# Tuning a nanobody against a DUF4313 domain-containing protein

The starting design was a 117-residue nanobody (VHH) modelled against a DUF4313 domain-containing protein from Bacteroidales.

Target sequence: MIMAKKVIKVGGCKFILLRWRDKWVFPLISYYLSGKDSPIYFALFSWNLKEGKFVRETTVTINFPKKPRGFCCQFVDTQNNGSSIIDWLVDNGFGLETKRSVTSGLTSYPEFYFVGGVNFHKYRRFCDDHPEISKFLRI

Starting nanobody: QLQLVESGGGLVQAGGSLRLSCTASGSTGSMGWFRQGPGKEREFVASISSDGSDTYYVDSVKGRFTISRDNAKNTLYLQMNSLKSEDTAVYYCAAGPAGLDYGLYHWGKGTRVTVSS

Structure prediction before any mutation:
């Protein structure tokens, strides 16, 4: 499958956007403070021309800092994003589902192995190398 | 712009104690301590939720270090007891924006801790 890409330039940096639903999004990869071993944070942002800011469209991950998870894995918020977000992650090269999950209340959240994904490493390195991205985020 | 200022580092003999402080210029979400030893990558030490109810520690410091915060003073603390030479590092304070637990962290300049044998 050929992934659709769009490039925008903001603040001297080239952002490679991916197609998610009817939107062009930038995958922001970071980490939660809560929990051992730097739990992965993954969210999708779109560029808002009027504000000159990236606006968070959704948070892909959900963090359960007291629940066990596999090394370099994180849970995916399929409750808010639907199960199609797993397919989107796989299709865009962000990793693989592990077939494990965590239950919180009546909801089950699948575990995802991000470190095996080529695009995960590309965006993670981009985010690590460009801390000035924070200037362009609406929080 | 949120600013973080660490203090309390210094030279201490093994077995000794130090208390680090980090004062934020405004309200924050979760806060944490990281450290970078000589020739090593920055590593997680401890973190605390915005209301102080949850704390997390790397295994090598659990039972020796205590993280706490005073939100009225916008100040984060790290009480370090039973210090070992492997705790020698520059210690960095990190904070997320109010209401957020994830890391586009603001970082301090760091405070140096040297543990001599």
């Amino acid at each position: 499958m050929i992934m659709a890409k769009k490039v925008i330039k903001v603040g001297g940096c080239k952002f490679i956007l991916l197609r998610w639903r009817d939107k062009w999004v930038f995958p922001l990869i970071s980490y939660y403070l809560s929990g051992k071993d730097s739990p992965i944070y993954f969210a999708l942002f779109s560029w808002n021309l009027k504000e000159g800011k990236f606006v968070r469209e959704t948070t892909v991950t959900i963090n359960f800092p007291k629940k066990p998870r596999g090394f370099c894995c994180q849970f995916v918020d399929t409750q808010n994003n639907g199960s199609s977000i797993i397919d989107w992650l796989v299709d865009n090269g962000f990793g693989l589902e592990t077939k494990r999950s965590v239950t919180s209340g009546l909801t089950s959240y699948p575990e995802f192995y991000f470190v095996g994904g080529v695009n995960f490493h590309k965006y993670r390195r981009f985010c690590d190398d460009h801390p000035e991205i924070s200037k362009f985020l609406r929080i | 712009q949120l600013q973080l200022v660490e203090s309390g580092g210094g030279l201490v003999q093994a077995g000794g104690s130090l208390r680090l402080s980090c004062t934020a210029s405004g309200s924050t979400g979760s806060m944490g301590w990281f450290r970078q030893g000589p020739g090593k990558e920055r590593e997680f030490v401890a973190s605390i939720s915005s209301d102080g109810s949850d704390t997390y520690y790397v295994d090598s410091v659990k039972g020796r270090f205590t993280i706490s915060r005073d939100n009225a003073k916008n100040t984060l603390y790290l009480q370090m007891n039973s210090l070992k030479s492997e705790d020698t590092a520059v210690y960095y304070c990190a904070a997320g924006p109010a209401g957020l637990d994830y890391g586009l962290y603001h970082w301090g300049k760091g405070t140096r801790v040297t543990v001599s044998s």

All structures and binding effects here were computed, and only experiments could confirm them. Numbering runs sequentially along each chain, not by an antibody scheme.

The nanobody sat around the target loop containing L33. Binder S30, F34, S47 and Y105 surrounded that leucine, while S47, D101 and Y105 hydrogen-bonded to its backbone. Binder Y102, G103 and L104, in the CDR3 loop, reached the neighbouring strands, and binder D54 and D59 formed salt bridges with target K66 and K36, respectively.

Each round made substitutions in the parent sequence, meaning the best design up to that point.

## Round 1: P97A

The takeaway for P97A was that predicted binding deteriorated. Binder P97 had only grazed target I139, yet the alanine variant could not be placed reliably. That contact hardly explains the loss; proline's rigidity may have helped shape CDR3.

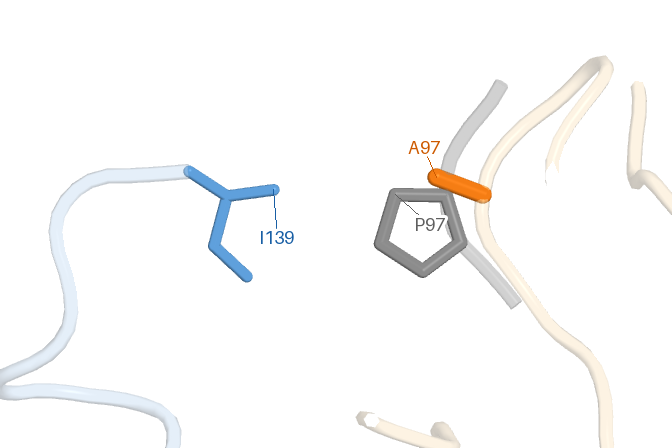
P97A near target I139, with the old side chain gray, the new one orange and the target blue. Each close-up shows one of several predicted models, with close polar atoms joined by dashes; the text counts only contacts that most of the models share.

## Round 2: Y102N

As a result of Y102N, predicted affinity was essentially neither gained nor lost. The tyrosine had rested against target Y32 and Y41 and hydrogen-bonded to target R56. Asparagine instead made a backbone hydrogen bond to target Y41, while binder E41 gained a salt bridge to target R125. These changes may have cancelled out, and the parent sequence stayed.

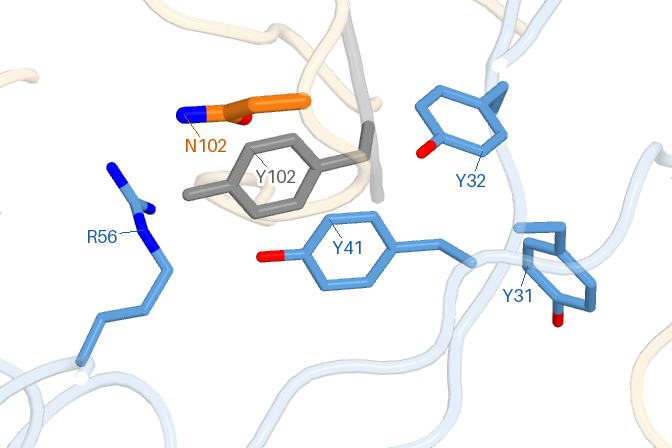
Y102N with target Y31, Y32, Y41 and R56.

## Round 3: D101E

For D101E, the predicted outcome was a loss of affinity. Binder D101 had lain against target Y32 and S34, hydrogen-bonding to S34 and the L33 backbone. Glutamate kept the charge but gave no dependable pose, suggesting that one extra methylene upset a close fit.

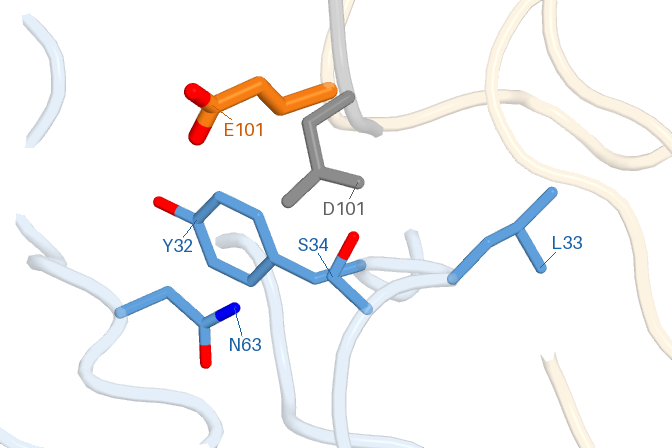
D101E with target Y32, L33, S34 and N63.

## Round 4: Y56V and L100Y

Set against the parent sequence, the Y56V/L100Y variant was predicted to bind more weakly. Binder Y56 had covered target S34, G35 and P65, whereas binder L100 only brushed target I139. The variant's placement was uncertain. Valine may have been too short to cover the loop, but either substitution could have been responsible.

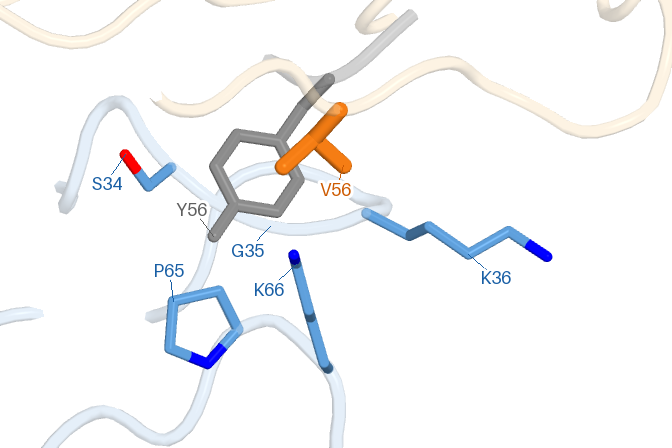
Y56V with target S34, G35, K36, P65 and K66.

## Round 5: L100F

The L100F variant's modelled engagement with the target likely faded. A rigid ring replaced a leucine that scarcely met target I139, and no convincing pose emerged. So marginal a contact leaves the loss unexplained.

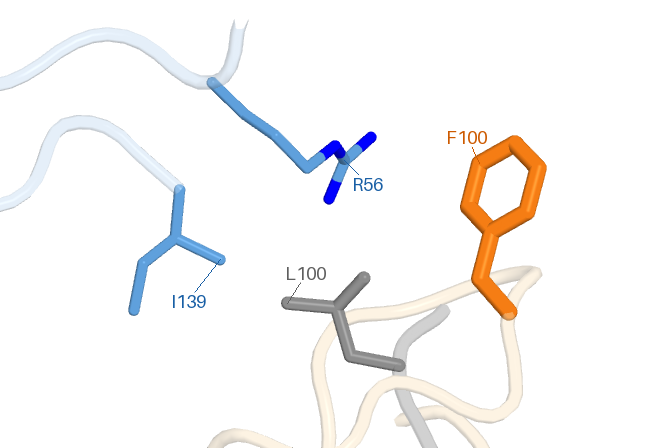
L100F with target R56 and I139.

## Round 6: Y105D

The takeaway for Y105D was poorer predicted binding. Binder Y105 had leaned on target L33 and hydrogen-bonded to the backbone of target Y31 and L33. With aspartate, the complex became uncertain, plausibly because a short, charged side chain is costly to bury beside a leucine.

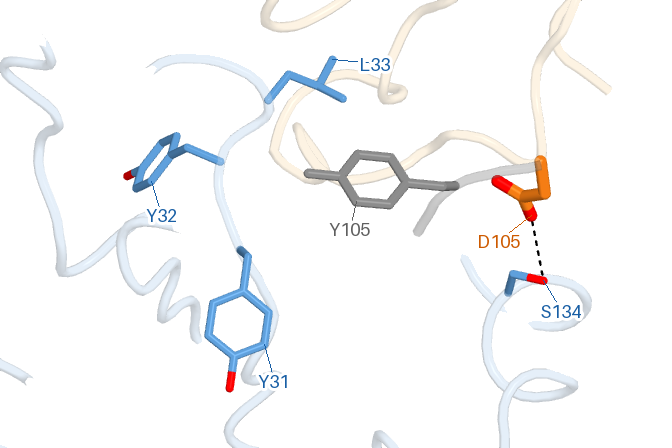
Y105D with target Y31, Y32, L33 and S134.

## Round 7: Y56F and Y105W

As a result of Y56F and Y105W, predicted affinity was lost. Both binder positions stayed aromatic, but 56 shed its hydroxyl by target S34, G35 and P65, and 105 grew bulkier by target L33. No reliable pose resulted. Aromatic character alone was apparently insufficient at one or both sites.

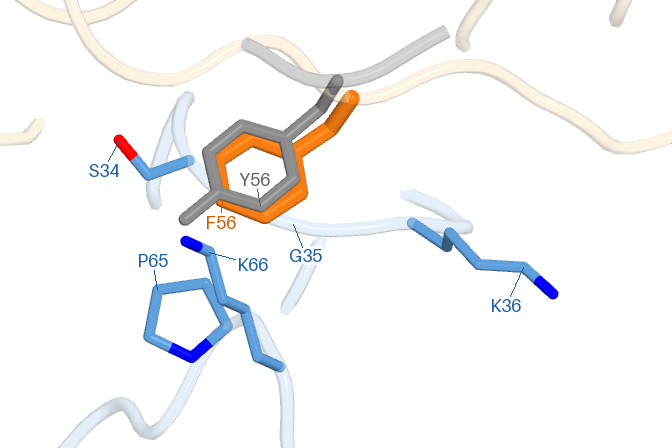
Y56F with target S34, G35, K36, P65 and K66.

## Round 8: S30M

For S30M, the computed outcome was lower affinity. The binder's small serine had sat against target L33, and the methionine variant had no trustworthy placement. Although methionine is hydrophobic, its length may have crowded the leucine's surroundings.

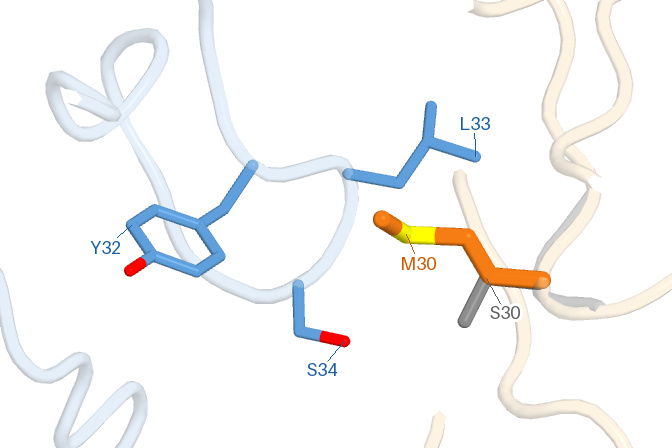
S30M, laid onto the earlier design's pose, with target Y32, L33 and S34.

## Round 9: G96T

Compared with the parent sequence, the G96T variant was predicted to bind tighter. Glycine had made no consistent target contact, whereas threonine reached target L33. Its small, branched side chain probably filled spare room beside the leucine. G96T was carried forward.

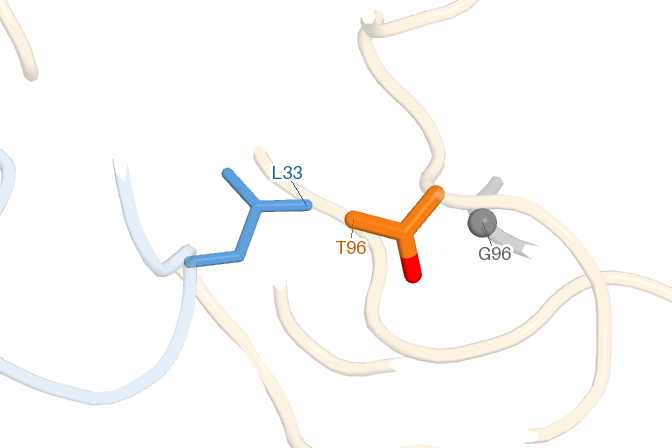
G96T with target L33.

## Round 10: G32Y

The G32Y variant's predicted engagement faded sharply. Binder G32 had only skimmed target L33, and tyrosine left the binding mode unresolved. This glycine probably provided clearance for the leucine, which a large ring would take away.

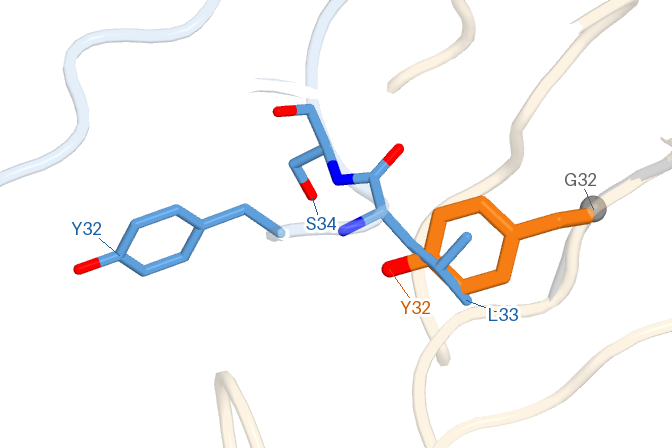
G32Y, laid onto the earlier design's pose, with target Y32, L33 and S34.

## Round 11: T96D and Y105R

The takeaway for T96D with Y105R was that predicted binding deteriorated severely. Both original residues had touched target L33, and binder Y105 also hydrogen-bonded to the backbone of target Y31 and Y32. The variant could not be positioned with confidence. Charges probably suited this hydrophobic site poorly, though the two effects were not separated.

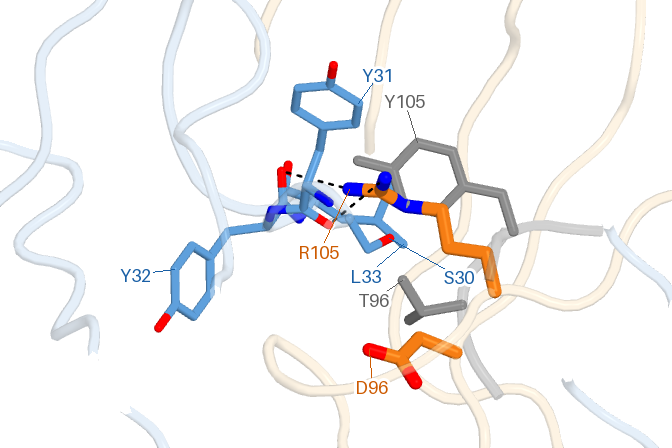
T96D and Y105R with target S30, Y31, Y32 and L33.

## Round 12: D101N

As a result of D101N, much predicted affinity was lost. Binder D101 had still been hydrogen-bonding to target L33 and S34, and the similarly sized but neutral asparagine gave no settled pose. Together with D101E, this suggested that both length and the carboxylate mattered.

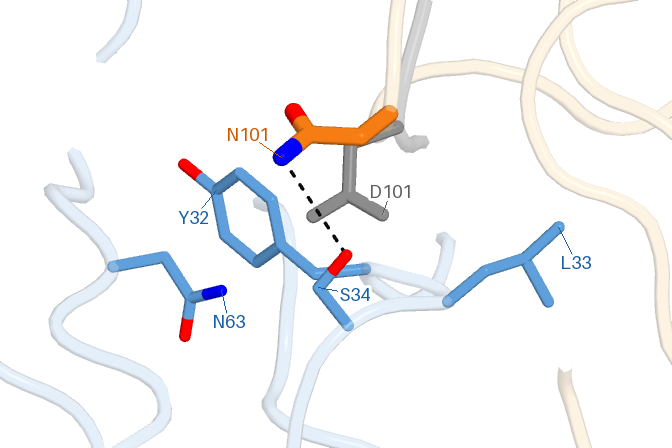
D101N with target Y32, L33, S34 and N63.

## Round 13: Y102E

For Y102E, the predicted outcome was a large gain of affinity. Glutamate gave up the ring's contacts with target Y32 and Y41 and turned the hydrogen bond with target R56 into a salt bridge. Since neutral asparagine had changed little, charge pairing was the likely benefit.

Binder L104 also gained contact with target Y41, while binder F44 and D59 lost target K36 and binder Y56 lost target P65. Y102E joined G96T in the parent sequence.

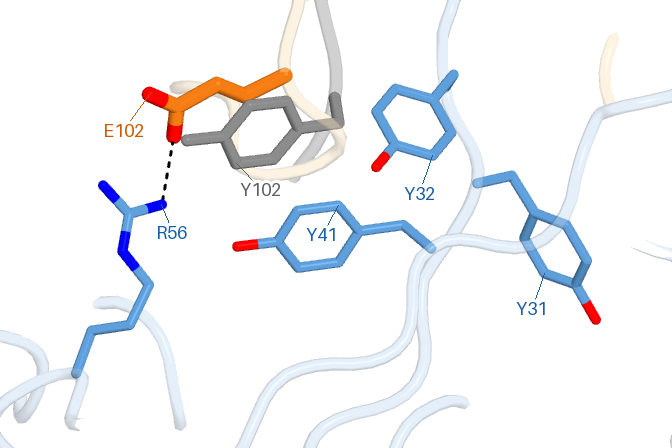
Y102E with target Y31, Y32, Y41 and R56.

## Round 14: D54W and Y105L

Against the parent sequence, the D54W/Y105L variant was expected to bind tighter. Binder position 54 traded its salt bridge with target K66 for packing against target L33 and S34. Leucine at 105 still touched target Y31 and L33 but lacked tyrosine's hydrogen bond to the Y31 backbone. Elsewhere, binder F34 reached target Y31 and S38, and binder R42 hydrogen-bonded to the backbone of target D128.

A more hydrophobic enclosure for target L33 may explain the gain, but neither substitution could be credited alone. Both were kept.

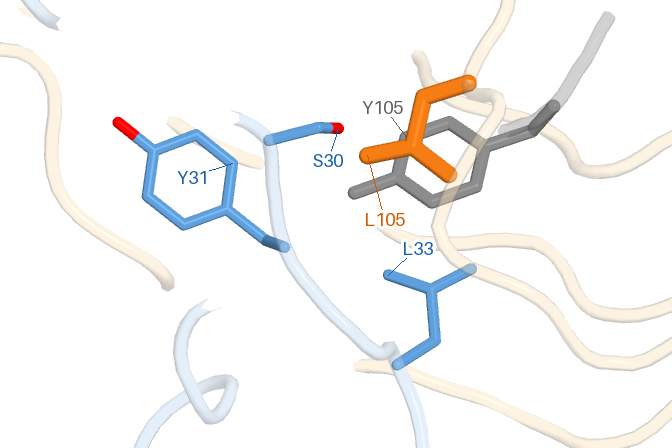
Y105L with target S30, Y31 and L33.

## Round 15: L105D

The L105D variant's modelled engagement fell steeply. The nanobody shifted, and position 105 left target Y31 and L33 for a salt bridge with target R56. Binder R42 picked up target Y31, but binder F34, W54 and D59 lost target S38, L33 and K36, respectively. The new ion pair apparently could not repay the lost packing.

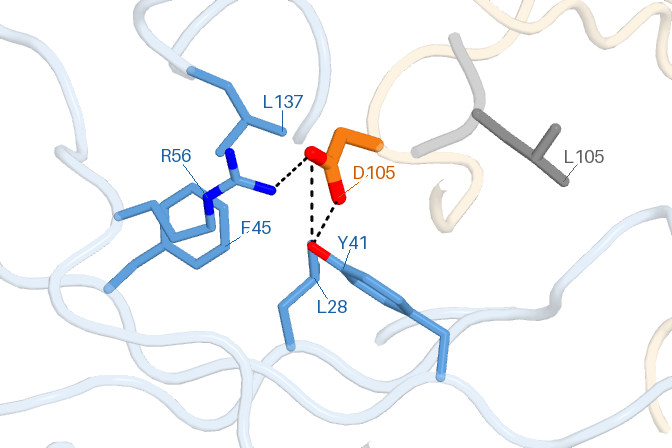
L105D, with the old binder laid onto the new pose, near target L28, Y41, F45, R56 and L137.

## Round 16: S47Y

The takeaway for S47Y was far poorer predicted binding. Binder S47 had both touched target L33 and hydrogen-bonded to its backbone. Tyrosine yielded no reliable complex, probably because its ring crowded the leucine and carried the hydroxyl too far out.

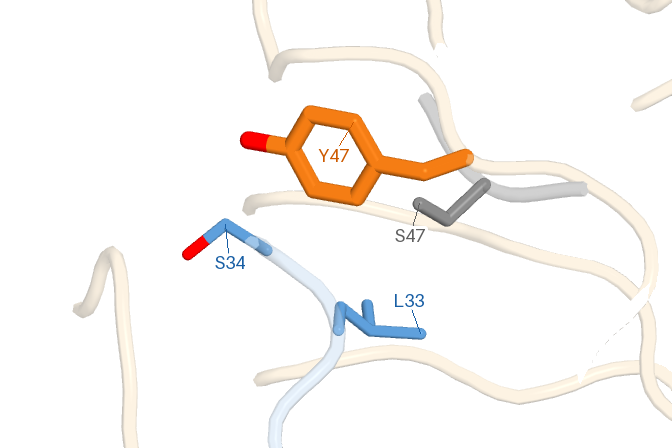
S47Y with target L33 and S34.

## Round 17: S30R and L104I

As a result of S30R and L104I, predicted affinity dropped heavily. Arginine kept contact with target L33 and added S34, while isoleucine kept target Y41 and F45 and added L137. However, binder W54 lost target L33, perhaps displaced by the arginine.

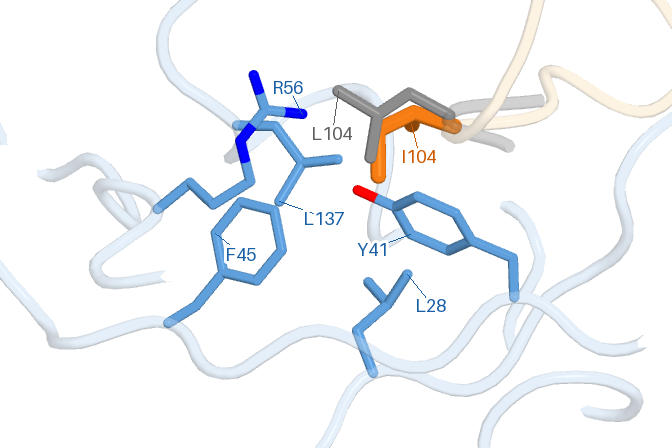
L104I with target L28, Y41, F45, R56 and L137.

## Round 18: S30R and G99S

For S30R with G99S, the predicted outcome was a large loss of affinity. Arginine again met target L33 and S34, and binder position 99 made no lasting contact before or after. Binder W54, D59 and L104 lost target L33, K36 and Y41, respectively. The repeated loss at W54 cast suspicion on S30R, although it was never tested alone.

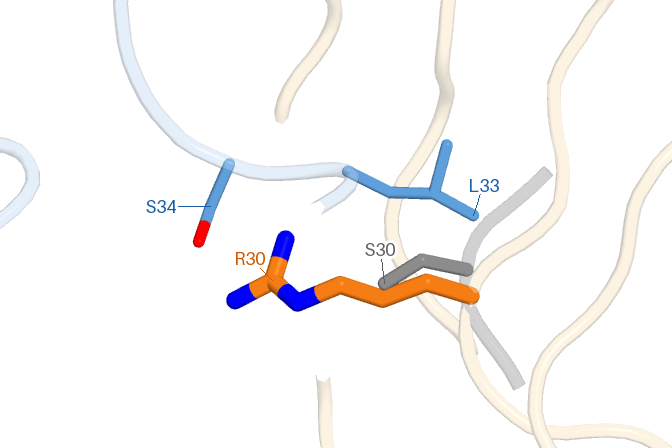
S30R with target L33 and S34.

## The final design

The best design came from round 14 and carried D54W, G96T, Y102E and Y105L. It was predicted to bind far better than the start, with a confidently modelled interface.

Final nanobody: QLQLVESGGGLVQAGGSLRLSCTASGSTGSMGWFRQGPGKEREFVASISSDGSWTYYVDSVKGRFTISRDNAKNTLYLQMNSLKSEDTAVYYCAATPAGLDEGLLHWGKGTRVTVSS

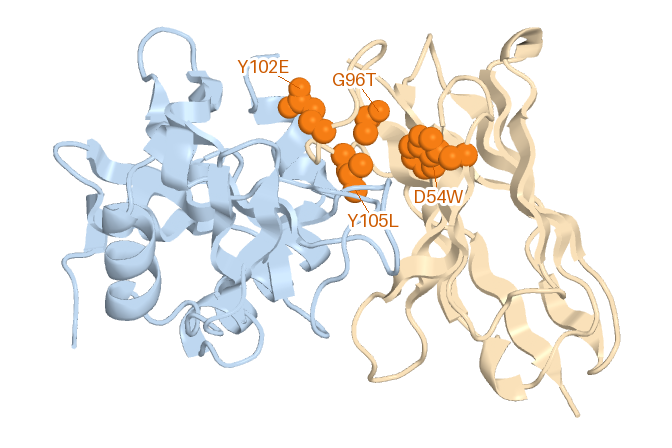
The final complex, with the target pale blue, the binder pale orange and the changed side chains as orange spheres.

## What this target wants from a binder

The predictions favored a close, uncharged enclosure for target L33: small serines at binder positions 30 and 47, hydrophobic F34, and W54 with L105, which were tested only as a pair. They also favored glutamate at binder position 102, facing target R56. Around this core, binder L104 lay against target Y41 and F45, binder Y56 covered target S34 through K36, and binder D59 and E41 paired with target K36 and R125.

The predictions preferred threonine at binder position 96 and aspartate at 101, although neither was among the final model's clear contacts. Binder G32, P97 and L100 were also best left alone despite scant contact.

The changes to avoid were bulky side chains at binder positions 30, 32 and 47, and charge at 105 and possibly 96. Acidic residues were a matter of location: a salt bridge to target R56 came with a large predicted gain from position 102, but a large predicted loss from position 105, where it replaced hydrophobic packing.